User: The target is a YceI-like domain-containing protein from Sunxiuqinia, possibly just one domain of it: MKAPWIIIGVLLMLSCQAAGSGSSGEKDPFSKYMFDQVHIQGKTNVNSFHLEYREDEFCRVPGDLNAKNTNLEIDIPAAQVEADSQVMLKDFLELINAAEYPNISIEIARNEISFQHAEEETKLIELSLNGIKKQFECTTYTQACFGDQWCLNGQLKIRLTDFDIEPPHKFLGLVKVKDEIFINFRILFS

The starting minibinder has 64 residues: MEIPLKKEKDRKEWEKAKKEDPEEAEKMASYLERKGLDPENDTDEQKKEVGSKIVQATYYGEDM

Folding the sequences together gives this model.
Amino acid sequence: MKAPWIIIGVLLMLSCQAAGSGSSGEKDPFSKYMFDQVHIQGKTNVNSFHLEYREDEFCRVPGDLNAKNTNLEIDIPAAQVEADSQVMLKDFLELINAAEYPNISIEIARNEISFQHAEEETKLIELSLNGIKKQFECTTYTQACFGDQWCLNGQLKIRLTDFDIEPPHKFLGLVKVKDEIFINFRILFS
Amino acid sequence: MEIPLKKEKDRKEWEKAKKEDPEEAEKMASYLERKGLDPENDTDEQKKEVGSKIVQATYYGEDM
Repeated sequence: MKAPWIIIGVLLMLSCQAAGSGSSGEKDPFSKYMFDQVHIQGKTNVNSFHLEYREDEFCRVPGDLNAKNTNLEIDIPAAQVEADSQVMLKDFLELINAAEYPNISIEIARNEISFQHAEEETKLIELSLNGIKKQFECTTYTQACFGDQWCLNGQLKIRLTDFDIEPPHKFLGLVKVKDEIFINFRILFS
Repeated sequence: MEIPLKKEKDRKEWEKAKKEDPEEAEKMASYLERKGLDPENDTDEQKKEVGSKIVQATYYGEDM
């Protein structure tokens, strides 16, 4: 069962300070990360809608120099997603079956990440939604950001039907949700 | 008022809508009937305008 979100993040920040800076040679450029933007975008036959979430605390990059099976992860409590209205949030929670599976997660392996300016590349990520975990091709690029930090930007397209969600028809069929959903995220490294 | 719907999914969603907000469902059904709009036809331009207004009213608080 996923632990409550906030307390663990605070403890990880304190642990990062205890590491201290090494003085010999170049350090790994980054020891912490944060998904500081996650955007979920969908369409209907009449409009587009979006929802967003962000972490506001850094997490420790797992597996220092001996990283093996390590993932950078965001675990999104669906009820804490920002929507344009409370009615939209309620409909979103029903759409994704949040009552049974309250969290959405995005995971990317540390070894997929390069800290060089790069053209767009295709990387693999894992997305968990509605109790189903699946791998997707994600378009990514990296860039320097906020002065001397690095950002990884990623975009993926999923289908609601990939997660056993039938796109709903609303309001006597006047509004029909399309199967395709676009997810954009940014990971800030520090 | 009843709306003739061919697809089972649409009939189920119509029954749910009538149960959740019968006054709004009746307004939508009356509007579709007056305009002769097919609720299952995605290409109907008047229907798309109504759908857009319903989205604005429901999610953004604008008048229909």

Where do they meet?

Expert: Mainly at a hydrophobic target loop containing F171, L172, L174 and V175, which all three binder helices touch. Binder helix 3 also reaches target V46 and N47, and its Y59 and Y60 meet a patch formed by target D84, S85, V87, M88 and D91. Every structure and effect on binding here is computed, not measured.

User: What verdict would you give L32→R in the first round?

Expert: Neutral; predicted binding is flat. In binder helix 2, leucine only grazes target L172, and arginine only grazes target L174, so little seems to be at stake. The starting design remains the reference, the best so far, on which each round builds and against which it is judged.

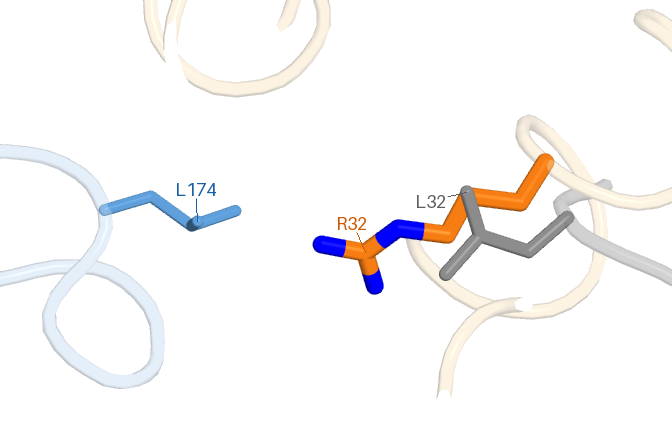
L32→R near target L174, with the old side chain gray, the new one orange and target residues blue. In every panel, a dashed line is a polar contact in that particular model; a bond that most other predictions lack is treated as absent in the text.

User: Do P39→F and I54→L together strengthen, weaken or preserve binding?

Expert: They strengthen it, by this prediction. Proline in a binder loop hardly reaches target L172, whereas phenylalanine lies against target L172 and L174. In helix 3, leucine keeps isoleucine's contact with target F171, and binder L37 gains one with target L174. Covering the target's leucines with a large nonpolar ring is a plausible benefit, though neither edit is tested alone. Both enter the reference.

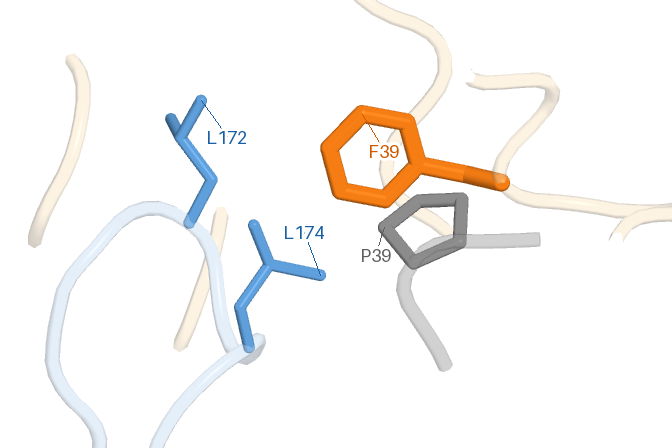
P39→F with target L172 and L174.

User: Does K47→M with G51→A reduce affinity?

Expert: Yes, predicted affinity decreases. In the reference's helix 3, K47 rests on target L174, and G51 lightly touches target V46, L174 and V175. The variant cannot be placed reliably, so its contacts are unknown. Even a methyl group may crowd the space glycine leaves, but losing the lysine could also matter. Neither edit is kept.

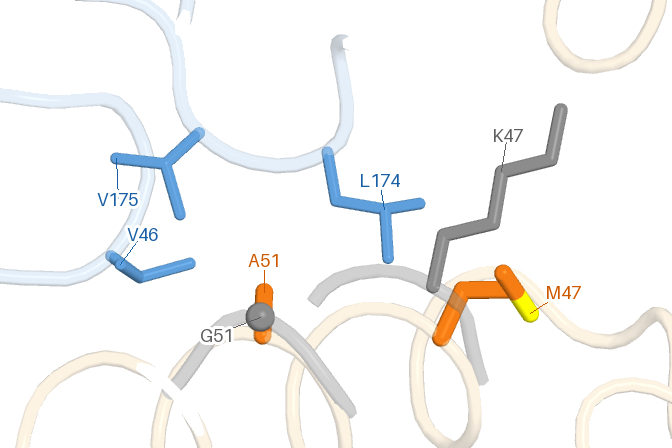
K47→M and G51→A with target V46, L174 and V175.

User: What is the expected affinity change for D10→E with K16→I?

Expert: A predicted decrease. Both sit in binder helix 1. Either acid at position 10 just brushes target L172, and neither residue at 16 holds a steady target contact. The contacts do not explain the loss, and the reference stays.

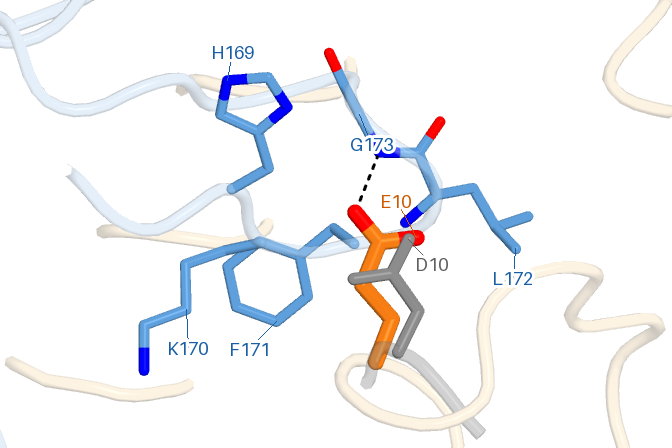
D10→E beside the target stretch from H169 to G173.

User: After K48→H and S52→F, how well does the binder bind?

Expert: About as well as before, as modelled. In helix 3, histidine retains lysine's packing against target V46 and adds a hydrogen bond to the backbone of target N45. Phenylalanine, like serine, only skims target V46. Binder E13 also settles against target L172, but the added contacts bring no clear gain, and the edits are dropped.

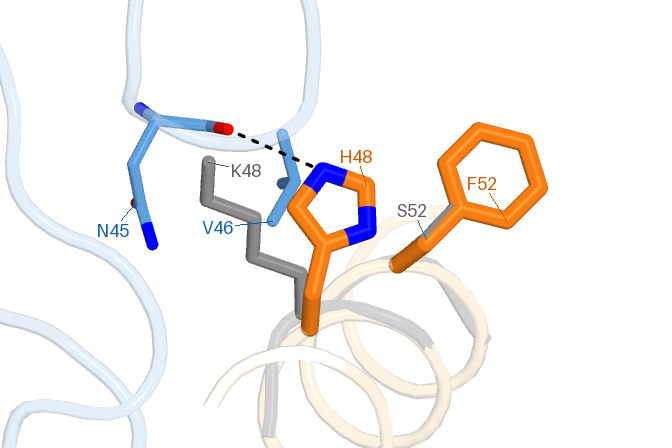
K48→H and S52→F with target N45 and V46.

User: Sort S52→Y with L54→N into a bin: stronger binder, weaker binder or no change.

Expert: Weaker binder, by a wide predicted margin. In the reference, S52 is at the fringe of target V46, while L54 presses on target F171. The variant has no dependable pose. Setting a polar amide against an aromatic ring is a likely cost, though the tyrosine may contribute. The reference stands.

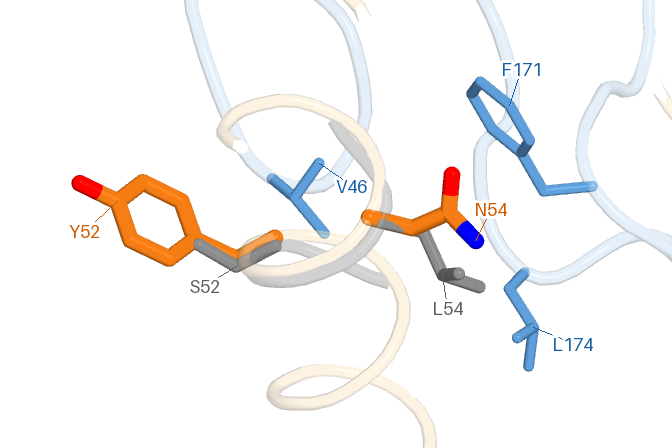
S52→Y and L54→N with target V46, F171 and L174.

User: What is your verdict on G51→L with L54→F?

Expert: Unfavourable; predicted binding goes down. Both edits enlarge helix 3 side chains, one near target V46, L174 and V175, the other against target F171. The new contacts are uncertain, but since both replacements are hydrophobic, poor fit seems likelier than mismatched polarity. Neither carries forward.

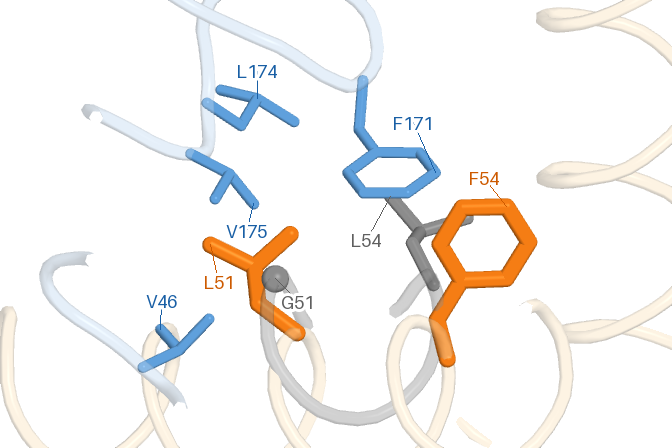
G51→L and L54→F with target V46, F171, L174 and V175.

User: What is your best estimate for K9→E with L54→K?

Expert: The pair weakens binding greatly, by the computed estimate. Binder K9, in helix 1, has only a glancing contact with target H169, so suspicion falls more on the charge replacing leucine beside target F171. With no reliable placement and two edits at once, that remains an inference. The reference is unchanged.

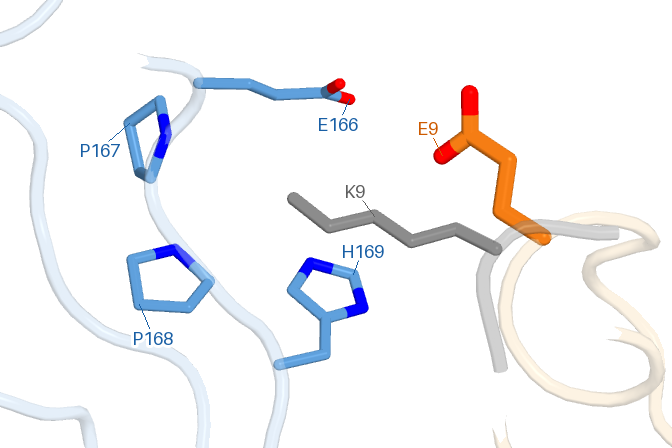
K9→E with target E166, P167, P168 and H169.

User: Does K48→S with G51→Y reduce affinity?

Expert: Yes, predicted affinity falls sharply. Serine lacks the long chain that binder K48 lays against target V46, and tyrosine puts a bulky ring where helix 3 has no side chain. No trustworthy pose emerges, and both edits are discarded. Alanine, leucine and tyrosine at binder position 51 all accompany losses, which suggests a tight space, although each comes with a second edit.

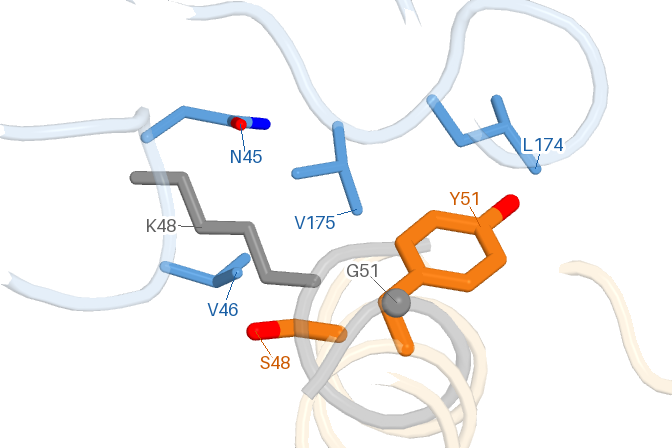
K48→S and G51→Y with target N45, V46, L174 and V175.

User: What affinity change is expected from D10→L with W14→F?

Expert: None to speak of is predicted. In helix 1, leucine sits against target L172, which aspartate scarcely reaches, and phenylalanine preserves tryptophan's contact with that residue. Binder E13 gains packing with target L172 and G173, and binder K16 forms a salt bridge with target E166. The smaller ring might offset these gains, but the contacts do not settle it. The reference stays.

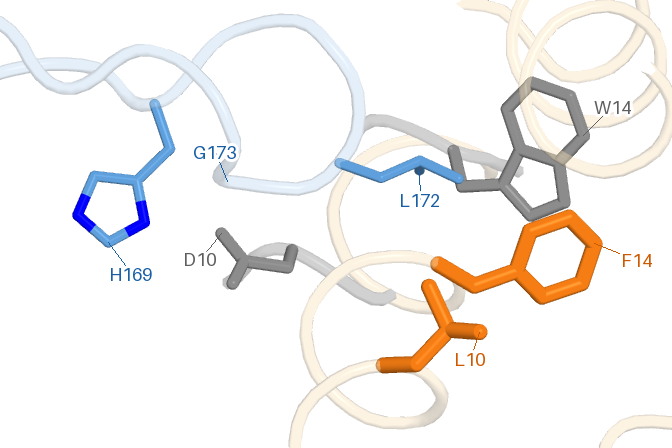
D10→L and W14→F with target H169, L172 and G173.

User: After D42→L, how well does it bind?

Expert: Much better than before, the prediction says. Aspartate in this binder loop has no lasting target contact, and leucine merely brushes target L174. Elsewhere, binder E24 gains a salt bridge to target K170 and packing against target F171, while binder L37, K48 and Y59 lose their packing with target L174, V46 and F171, respectively.

So light a direct contact hardly explains so large a gain. Removing a charge near the hydrophobic target loop may help, or the binder may seat itself differently. L42 joins the reference.

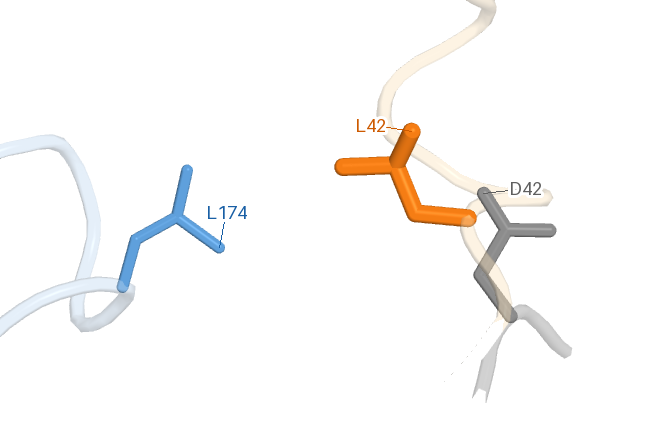
D42→L with target L174.

User: Which bin takes V50→Y with T58→L: stronger, weaker or no change?

Expert: Weaker binder, and predicted to be far weaker. In helix 3, valine nestles against target L174, but tyrosine finds no steady partner. Leucine at 58 keeps threonine's contact with target F171 and adds target V87. Binder L5 and E13 also gain packing with target L172, and binder D21 forms a salt bridge with target K90. Losing the compact valine may outweigh all of this, though the edits are not separated. Neither is kept.

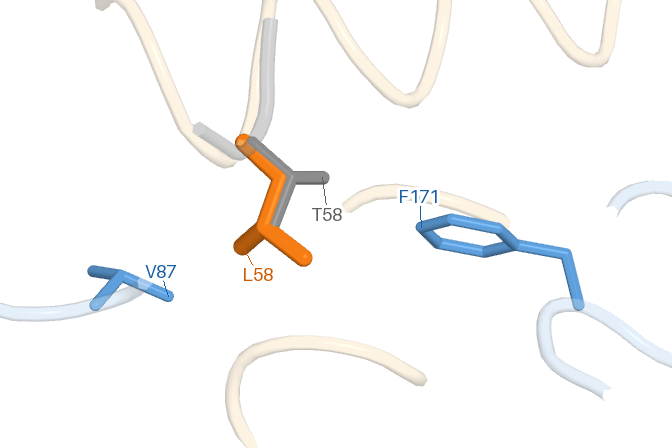
T58→L with target V87 and F171.

User: What verdict does S52→I get?

Expert: Neutral; computed binding is flat. Isoleucine makes a real contact with target V46 where serine only grazes it. As in the round with phenylalanine here, extra nonpolar surface at this edge of helix 3 seems to offer little. The reference keeps serine.

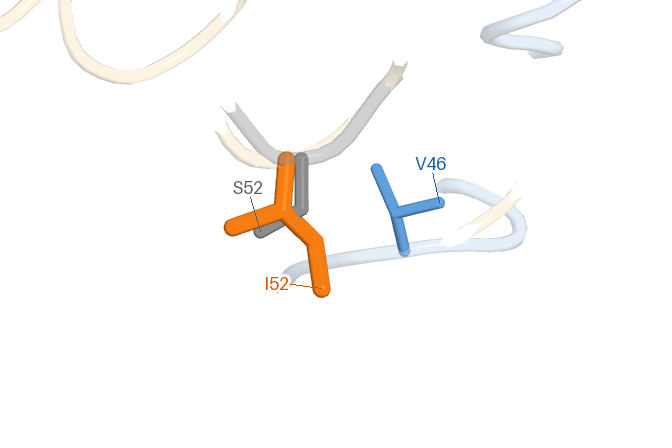
S52→I with target V46.

User: Would you estimate that E13→D with L54→N strengthens, weakens or preserves binding?

Expert: It weakens it greatly, by this prediction. Either acid at binder position 13, in helix 1, only skims target L172. Asparagine still lies against target F171, as leucine does, and binder V55 and Y59 gain contact with that ring. Yet both rounds containing L54→N fare very poorly, suggesting that a polar side chain can touch the ring without replacing leucine's hydrophobic contribution. The reference stands.

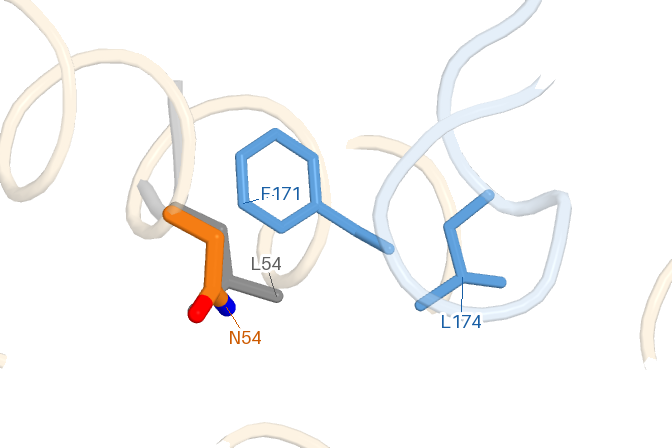
L54→N with target F171 and L174.

User: Does A17→L with E24→I reduce affinity?

Expert: No, predicted affinity increases. In helix 1, alanine hardly meets target L172, while the longer leucine reaches target F171. In helix 2, isoleucine keeps glutamate's packing against target F171 but gives up a hydrogen bond to its backbone and the salt bridge to target K170. Binder L5 and E13 gain contact with target L172, binder K48 regains target V46, and binder M28 loses target F171.

A nonpolar surround for the ring may be worth more than the lost polar bonds, though the credit belongs to the pair. Both enter the reference.

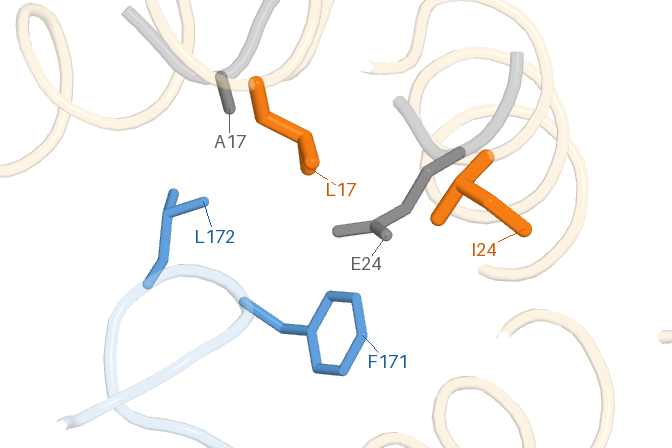
A17→L and E24→I with target F171 and L172.

User: What is the expected affinity change for L54→Q with T58→W?

Expert: A decrease is expected. Glutamine keeps leucine's contact with target F171. Tryptophan keeps threonine's, adds target V87 and K170, and hydrogen-bonds to target D91. Binder E13 gains a hydrogen bond to the backbone of target L172, and binder V55 meets target N47, but binder I24 and Y59 both lose target F171. The polar glutamine, the bulky tryptophan or both may disturb the packing around that ring. Neither is kept.

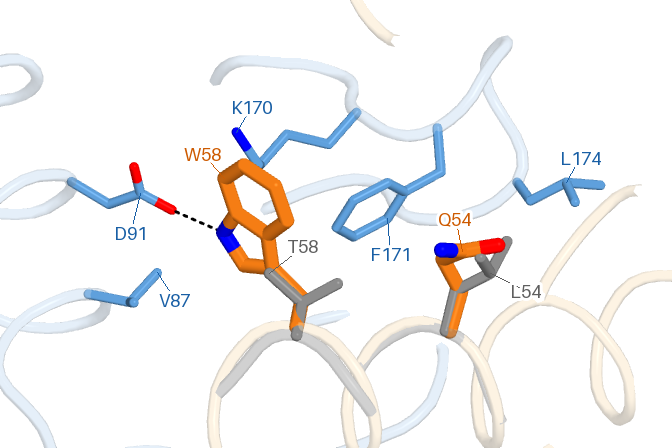
L54→Q and T58→W with target V87, D91, K170, F171 and L174.

User: Which design ranks highest overall?

Expert: The one carrying P39→F, I54→L, D42→L, A17→L and E24→I. It is predicted to bind far better than the start, with a confidently modelled interface: MEIPLKKEKDRKEWEKLKKEDPEIAEKMASYLERKGLDFENLTDEQKKEVGSKLVQATYYGEDM

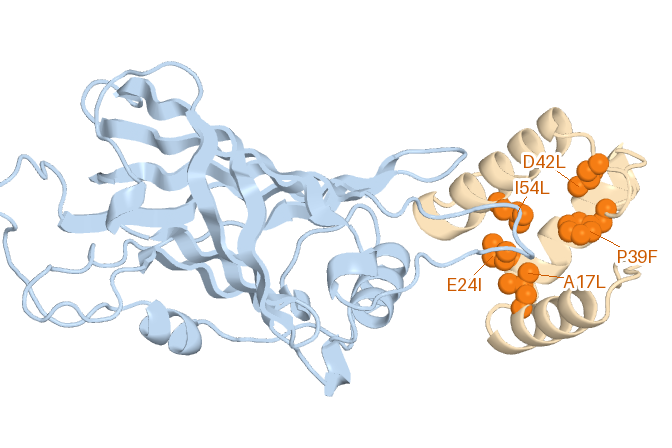
The whole final complex, with the target pale blue, the binder pale orange and side chains that differ from the start as orange spheres.

User: What does this target want from a binder?

Expert: The predictions favour a fitted, nonpolar surround for its hydrophobic loop. Binder L17, I24, L54, T58 and Y59 enclose target F171. Binder L5, E13, W14, M28 and F39 cover target L172, binder F39, K47 and V50 meet target L174, and binder V55 and K48 touch target V175 and V46, respectively. Leucine over aspartate at binder position 42 is the one gain traced to a single edit.

At the neighbouring patch, binder Y59 and Y60 combine aromatic packing with hydrogen bonds to target D84, S85 and D91, though no round tests alternatives.

Mostly on the evidence of paired edits, the predictions favour an aromatic ring at binder position 39, aliphatic side chains at 17, 24 and 54, a compact valine at 50 and glycine at 51. They argue against polar or charged residues at 54, against added bulk at 50 or 51, and against assuming that more contacts make a better design.